# Side-chain swaps in a minibinder for precorrin-3B synthase

The target was precorrin-3B synthase from Actinomycetes.

Target sequence: MGQLSFFSAEARQPCVGDLAGLLCGPGRALGFARGRAARVSVGVDGRARAAAVVAALAERGVQARADLDEDGSVQVTTAFRTDLAGLAAQWLDGHRKIVPADLTLDGGALRLWALASGRWVESGYFLGLDPEAPDTHEALRKALATSGLPSTLLTEKAGGPALRVVGRRRLERLAELVGRAPRGVADRTWPAA

Starting binder sequence: PSEEAREEIANLRDLQEQFRALHRRERAEAIGEGASEAQLADAYREFLLIMQKVADEIESLRQ

Structure prediction before any mutation:
Amino acid sequence: MGQLSFFSAEARQPCVGDLAGLLCGPGRALGFARGRAARVSVGVDGRARAAAVVAALAERGVQARADLDEDGSVQVTTAFRTDLAGLAAQWLDGHRKIVPADLTLDGGALRLWALASGRWVESGYFLGLDPEAPDTHEALRKALATSGLPSTLLTEKAGGPALRVVGRRRLERLAELVGRAPRGVADRTWPAA
Amino acid sequence: PSEEAREEIANLRDLQEQFRALHRRERAEAIGEGASEAQLADAYREFLLIMQKVADEIESLRQ
Repeated sequence: MGQLSFFSAEARQPCVGDLAGLLCGPGRALGFARGRAARVSVGVDGRARAAAVVAALAERGVQARADLDEDGSVQVTTAFRTDLAGLAAQWLDGHRKIVPADLTLDGGALRLWALASGRWVESGYFLGLDPEAPDTHEALRKALATSGLPSTLLTEKAGGPALRVVGRRRLERLAELVGRAPRGVADRTWPAA
Repeated sequence: PSEEAREEIANLRDLQEQFRALHRRERAEAIGEGASEAQLADAYREFLLIMQKVADEIESLRQ
């Protein structure tokens, strides 16, 4: 791999489909009006990360607000929108989160996944998973591997479930795919080689 | 109503505009595909039911 990936976040136009990255992590979708509209919400660590998520949503035309929770986490919640209905329909079976069978994790989705729940633990980069949807974890590991990022599924040992990406080539690919860190995002939360 | 409720009401009114735009687009497409008057009337009734669901949510937040 010696060329900029066509699928990197910086090579593609931001779109609402990128919000799939929030659902890979602990984000939740909620349908409204018989599934004709939906909203997405995600709890993140700290105000700086929340502001970056709100800004990334705004780049995709999605209005959201951030509310501070009692435990210091921040809940980012989108407005209900008709252009999120398709995403919600793909990721929900009734109330249960599922992984769409045709999921492709490009740079846009990976960027939002890293933004919401990515972190360094020693020499590995962790992409957080949803502890309330364990049935999604293996499918997401496989989807990440298909995007060129083989990873290890970690449960309950490292502060919650996560996919761990290690190795120079893999971390360089991840950094290329997600693009440059947004303003205000701490170095310890953003992929780098 | 609280500041949070006022913001949610504004978002729901924006959602109503989104549903209006969607209905106009779907109606134009249906007409171009030869939809009957009965089919257009059915689609309009469904649109009105959806708009009422949003209006009900707005009213609940005003309490």

Every structure and binding outcome described here was predicted by computer, and none was measured.

## Design 1: E4K

Glu4, in the binder's first helix, sat close to another negative side chain, the target's Asp67. Swapping it for lysine was computed to be favorable, and this design became the incumbent, the best so far and the basis for the next swap. Lys4 formed a salt bridge with Asp67 and rested against the target's Arg65. Relief of the repulsion between like charges probably helped.

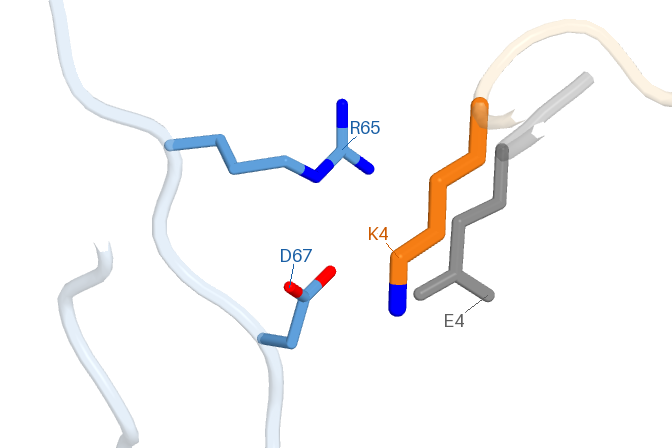
E4K beside target Arg65 and Asp67, with the old side chain in gray, the new one in orange and the target's residues in blue. Here and below, any dashes link polar atoms that lie close in one sampled model; some don't hold up in repeat predictions, and the text doesn't count them.

## Design 2: L22P

Farther along the first helix, proline replaced Leu22, which only grazed the target's Arg36. The swap was computed to be strongly unfavorable and was dropped. No reliable binding pose emerged. Proline lacks the backbone amide hydrogen that a helix uses for hydrogen bonding, so it may have distorted the helix.

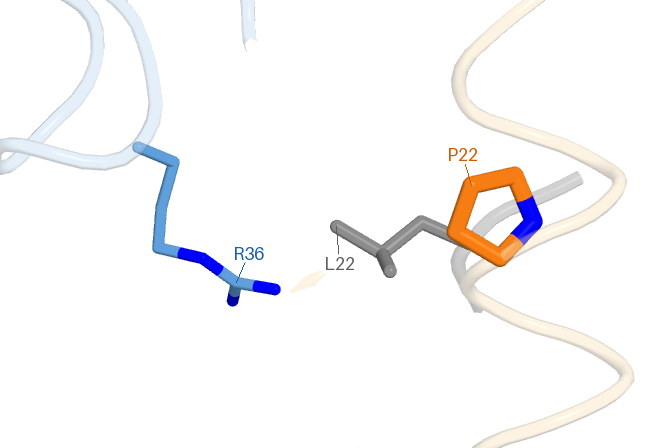
L22P laid onto the incumbent's pose, with target Arg36.

## Design 3: E57H

Glu57, in the binder's second helix, lay against the target's Phe32. Histidine in its place was computed to be neutral, so the incumbent stayed. His57 leaned on the same ring, which suggests that this contact did not depend on a negative charge.

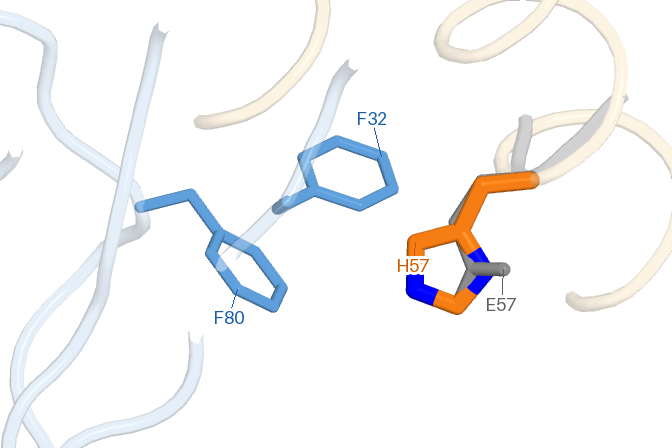
E57H with target Phe32 and Phe80.

## Design 4: F19W

Phe19, in the first helix, touched the target's Ala33, Arg36 and Thr82. Enlarging it to tryptophan was computed to be highly unfavorable, and the incumbent kept phenylalanine. The variant could not be placed on the target with confidence. The double ring was plausibly too bulky for the space among these residues.

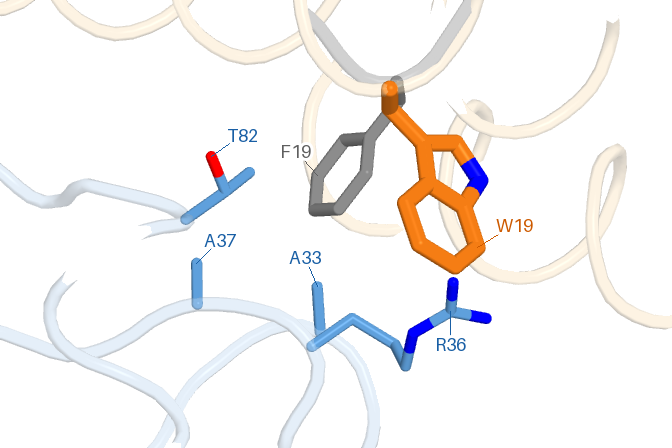
F19W superimposed on the incumbent's pose, with target Ala33, Arg36, Ala37 and Thr82.

## Design 5: I50A

Ile50, which reached from the second helix to the target's Arg36, was shortened to alanine. This was computed to be favorable and gave a new incumbent.

Ala50 only brushed the target's Ala33 and Arg36, while binder Phe19 gained contact with target Ala37. Packing was lost between binder Glu46 and Lys53 and target Arg34, and between binder Glu57 and target Phe32. The contacts alone did not explain the gain, though a smaller side chain may have let the binder settle more comfortably.

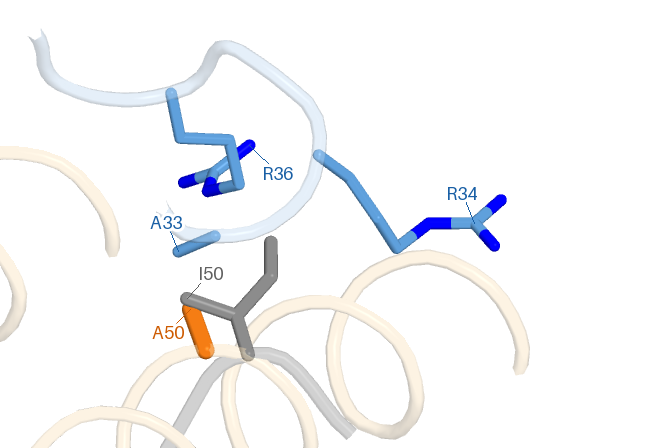
I50A with target Ala33, Arg34 and Arg36.

## Design 6: L15F

Leu15, in the first helix, nestled among the target's Phe32, Ala37, Phe80 and Arg81. With phenylalanine there, the design was computed to be very unfavorable and was set aside. The prediction yielded no dependable pose. Both side chains are hydrophobic, so the likelier problem was fitting a broad, rigid ring into a space that suited leucine.

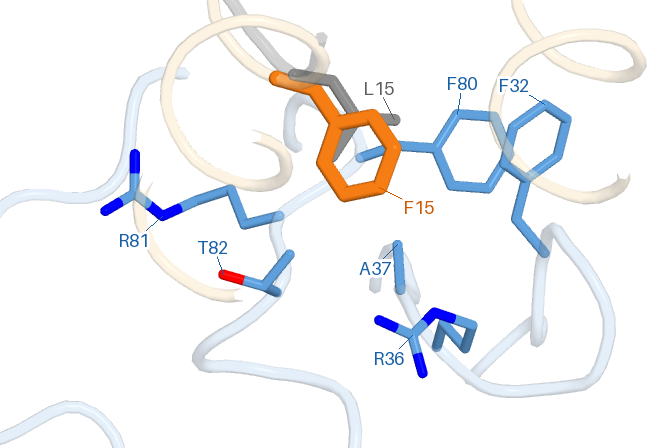
L15F laid onto the incumbent's pose, among target residues including Phe32, Ala37, Phe80 and Arg81.

## Design 7: L22D

The binder's Leu22, still in only glancing contact with target Arg36, was changed to aspartate. The result was computed to be strongly unfavorable, so leucine remained. Although an acid might seem a good partner for arginine, no trustworthy pose was found. Aspartate is a poor helix former and removes hydrophobic surface, and either property could have been responsible.

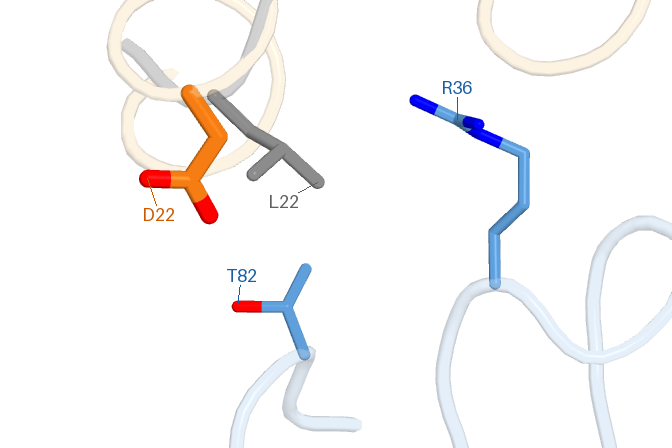
L22D overlaid on the incumbent's pose, with target Arg36 and Thr82.

## Design 8: A43G

Ala43, in the second helix, had no consistent contact with the target. Its swap to glycine was computed to be favorable and was carried forward. Gly43 made no steady contact either, but binder Gln18 now packed against target Thr82. Glycine usually destabilizes helices, and the local contacts offered no explanation. A small shift in how the helices sat is one possibility.

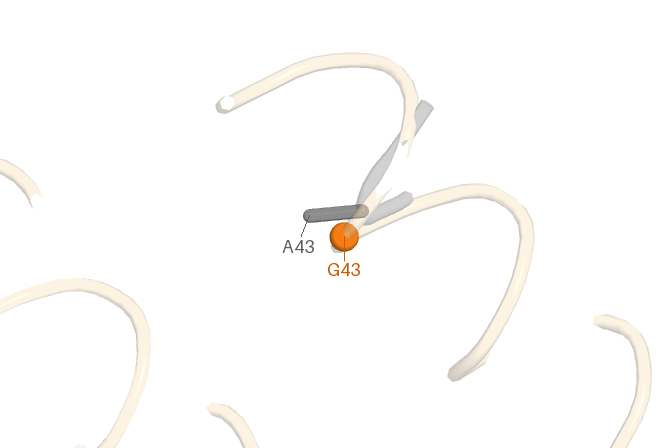
A43G, with no target residue near enough to be drawn.

## Design 9: Q18D

Gln18, in the first helix, lay against the target's Thr82 and hydrogen-bonded to it, including to its backbone. Aspartate at this position was computed to be highly unfavorable, leaving the incumbent in place. The binder's placement became uncertain. Aspartate is shorter than glutamine and has no side-chain amide to donate hydrogen bonds, so it probably could not reproduce that arrangement.

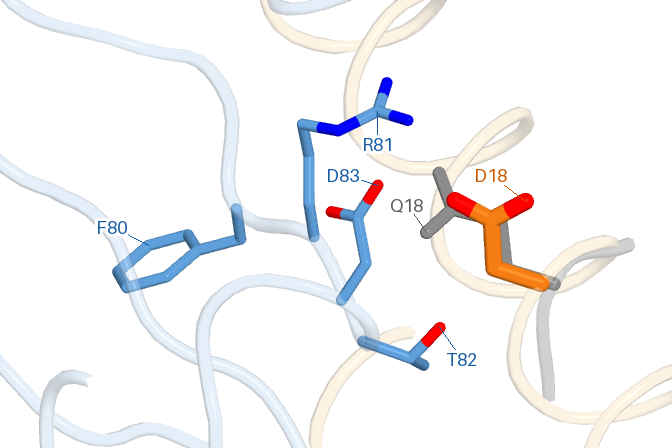
Q18D laid onto the incumbent's pose, with target Phe80, Arg81, Thr82 and Asp83.

## Design 10: F19L

The binder's Phe19, by now touching target Ala33, Arg36, Ala37 and Thr82, was exchanged for leucine. The design was computed to be favorable and took over as the incumbent.

Leu19 kept only the contact with Thr82. In the second helix, Leu49, Ala50 and Glu57 gained packing against the target's Arg34, Ala33 and Phe32, respectively, while binder Lys53 lost its contact with Phe32. Taken with the tryptophan result, this suggests that less bulk at position 19 let the neighboring helix fit the target better.

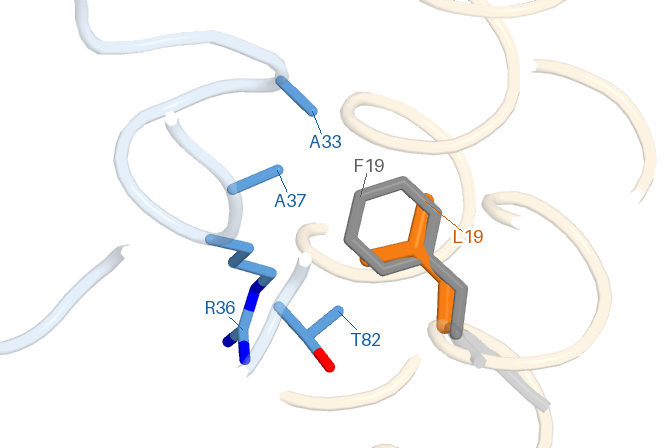
F19L with target Ala33, Arg36, Ala37 and Thr82.

## Design 11: L15I

The binder's Leu15, still surrounded by target Phe32, Ala37, Phe80 and Arg81, was replaced with its isomer isoleucine. That change was computed to be strongly unfavorable and was not kept.

Ile15 held the other contacts but lost Phe32. Binder Leu12 now touched that ring, and binder Asn11 hydrogen-bonded to the backbone of target Phe80. However, target Thr82 lost its backbone hydrogen bond with binder Gln18 and its packing with binder Leu19 and Leu22. Isoleucine branches closer to the backbone than leucine, which may have tipped the helix away from Thr82.

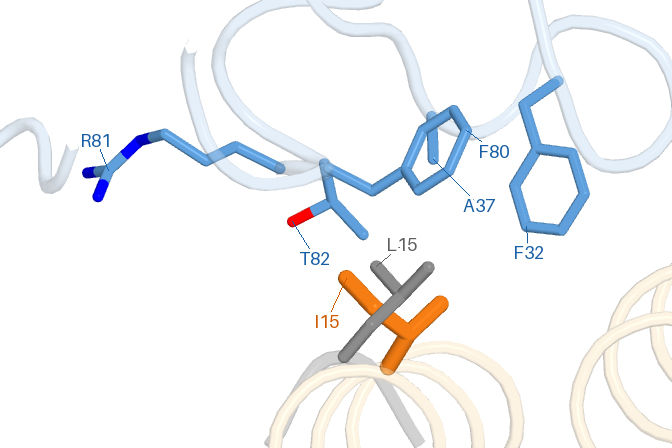
L15I with target Phe32, Ala37, Phe80, Arg81 and Thr82.

## Design 12: E7D

Glu7, in the first helix, formed a salt bridge with the target's Arg65. Shortening it to aspartate made essentially no computed difference, and the incumbent retained glutamate. Asp7 formed the same bridge, presumably because the long, flexible arginine could reach either acid.

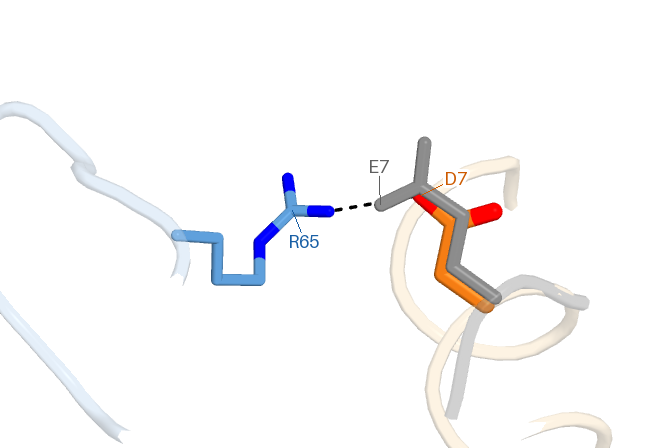
E7D with target Arg65.

## Design 13: V54L

Val54, in the second helix, rested on the target's Phe32. A swap to leucine was computed to be very unfavorable, so valine stayed.

Leu54 still touched Phe32, and binder Glu26, Glu46 and Ala50 gained packing with target Arg36, Arg34 and Phe32, respectively. Meanwhile, the salt bridges from binder Glu7 to target Arg65 and from binder Glu8 to target Arg39 disappeared, as did the contact of binder Leu15 with target Ala37. The longer side chain may have levered part of the first helix out of position.

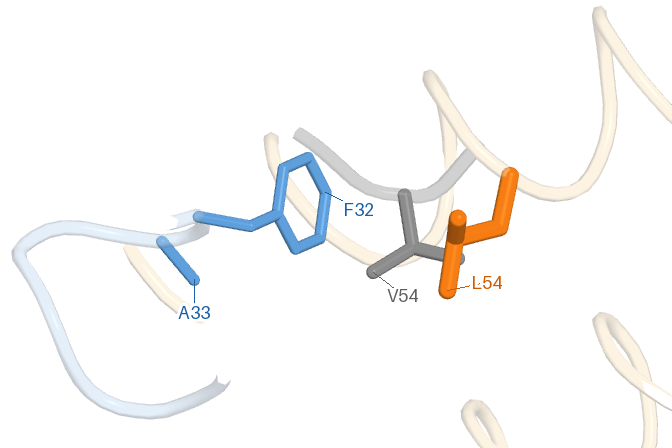
V54L with target Phe32 and Ala33.

## Design 14: K4W

The binder's Lys4 bridged to target Asp67 and lay against target Arg65, close to its positive charge. Tryptophan here was computed to be about neutral, and the incumbent was unchanged. Trp4 packed against Arg65 with no salt bridge. The earlier benefit of E4K may therefore have come mostly from removing glutamate, although tryptophan's packing and lack of charge could also have offset the lost bridge.

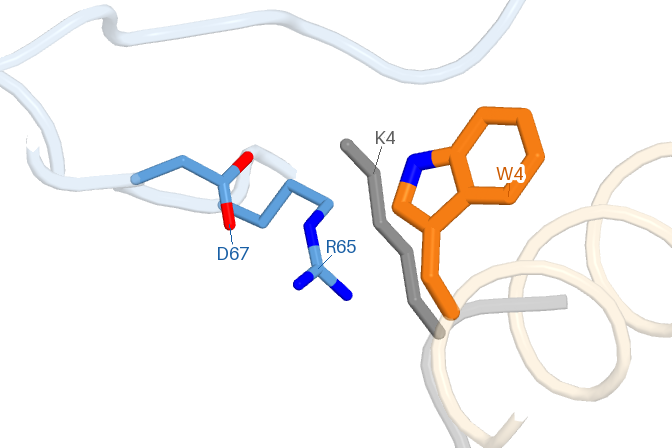
K4W with target Arg65 and Asp67.

## Design 15: L19Y

Tyrosine replaced the binder's Leu19, whose partner was target Thr82. Computed to be highly unfavorable, the swap was discarded.

Tyr19 touched the target's Ala33, Arg36, Ala37 and Thr82 and hydrogen-bonded to the backbone of Ala37. Yet binder Gln18 no longer packed against Thr82, and binder Val54 lost target Phe32. As with the other aromatic residues at position 19, the ring probably took up room that the rest of the interface needed.

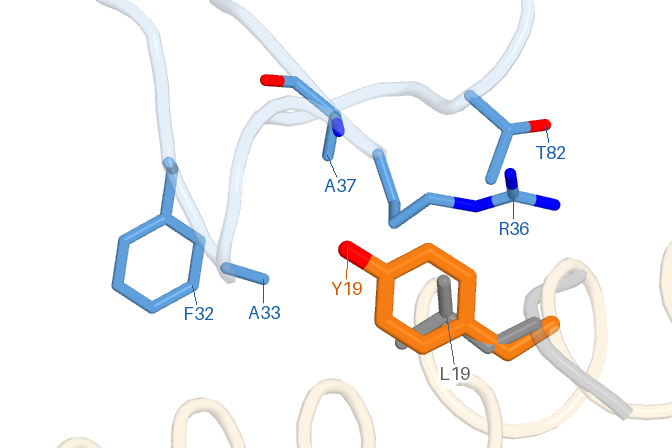
L19Y with target Phe32, Ala33, Arg36, Ala37 and Thr82.

## Design 16: K53Y

Lys53, in the second helix, lay against Ala33 in a loop of the target. Changing it to tyrosine was computed to be strongly unfavorable, and the incumbent stood. Tyr53 touched both Ala33 and target Phe32, and binder Leu12 also reached Phe32, but binder Gln18 lost its packing against target Thr82. Crowding around Phe32 may have shifted the binder, though these modest changes did not fully explain so large a penalty.

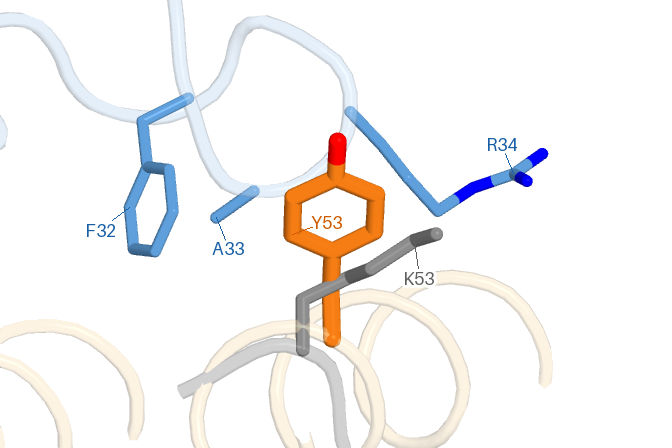
K53Y with target Phe32, Ala33 and Arg34.

## Design 17: Q18Y

The binder's Gln18, with its hydrogen bonds and packing at target Thr82, was swapped for tyrosine. The outcome was computed to be very unfavorable, so glutamine was retained. No convincing pose was obtained. Since both a short acid and a large aromatic fared badly, the site probably depended on glutamine's particular reach and amide group.

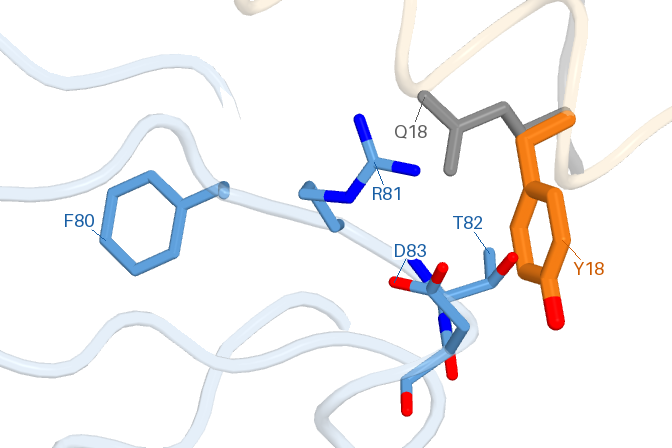
Q18Y superimposed on the incumbent's pose, with target Phe80, Arg81, Thr82 and Asp83.

## Design 18: L22F

In the incumbent, the binder's Leu22 now rested against target Thr82. Phenylalanine in its place was computed to be highly unfavorable and was not adopted. The complex could not be modelled reliably. Together with proline and aspartate, this result suggests that the position needed a helix-friendly hydrophobic residue of moderate size.

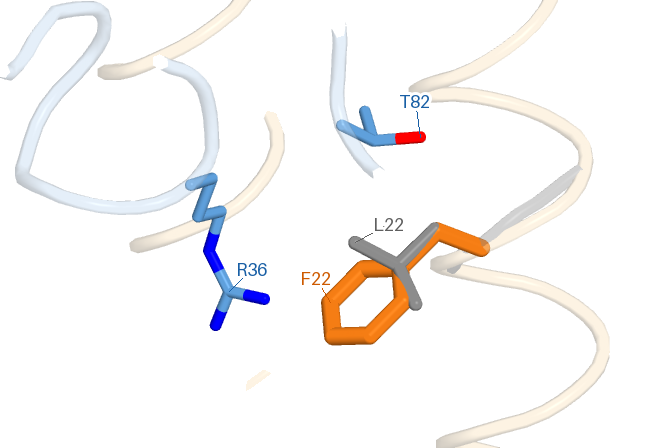
L22F overlaid on the incumbent's pose, with target Arg36 and Thr82.

## The best design: E4K, F19L, A43G and I50A

Design 10, which carried these four swaps, was the best overall. It was computed to be far more favorable than the starting binder, and its interface was predicted with confidence.

Final binder sequence: PSEKAREEIANLRDLQEQLRALHRRERAEAIGEGASEAQLADGYREFLLAMQKVADEIESLRQ

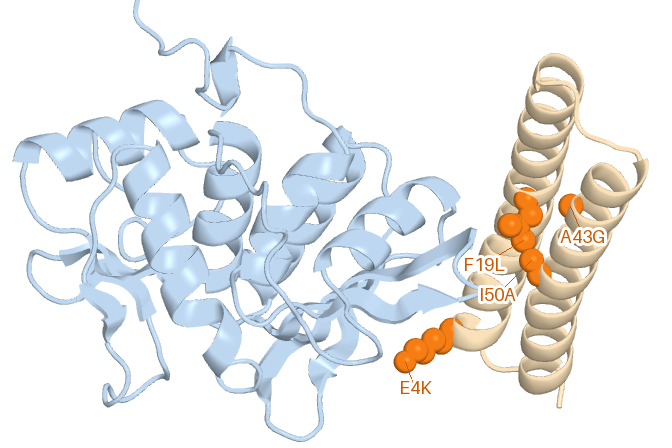
The whole final complex, with the target in pale blue, the binder in pale orange and the side chains that differ from the start as orange spheres.

## What this target wants from a binder

The predictions favored an interface centered on the binder's first helix. Leu15 fitted among the target's Phe32, Ala37, Phe80 and Arg81, and neither isoleucine nor phenylalanine could stand in for it. Binder Gln18 supplied hydrogen bonds to target Thr82, while leucines at binder positions 19 and 22 packed against that same threonine.

Around this center, the binder's Glu7, Glu8, Glu26 and Glu46 paired with the target's Arg65, Arg39, Arg36 and Arg34, respectively. Of these, only position 7 was varied, and either acid served. Binder position 4, near target Asp67, was predicted to do better without a negative charge, with lysine and tryptophan about equal.

On the second helix, the predictions preferred small side chains: alanine at 50 against target Ala33, valine at 54 against target Phe32 and, for unclear reasons, glycine at 43. Position 57 accepted glutamate or histidine.

The predictions argued against aromatic rings at binder positions 15, 18, 19, 22 and 53, aspartate at 18 or 22, proline at 22 and leucine at 54. Several unfavorable swaps added contacts locally while breaking others farther away. The favored side chains were those that appeared to let both helices sit against the target together.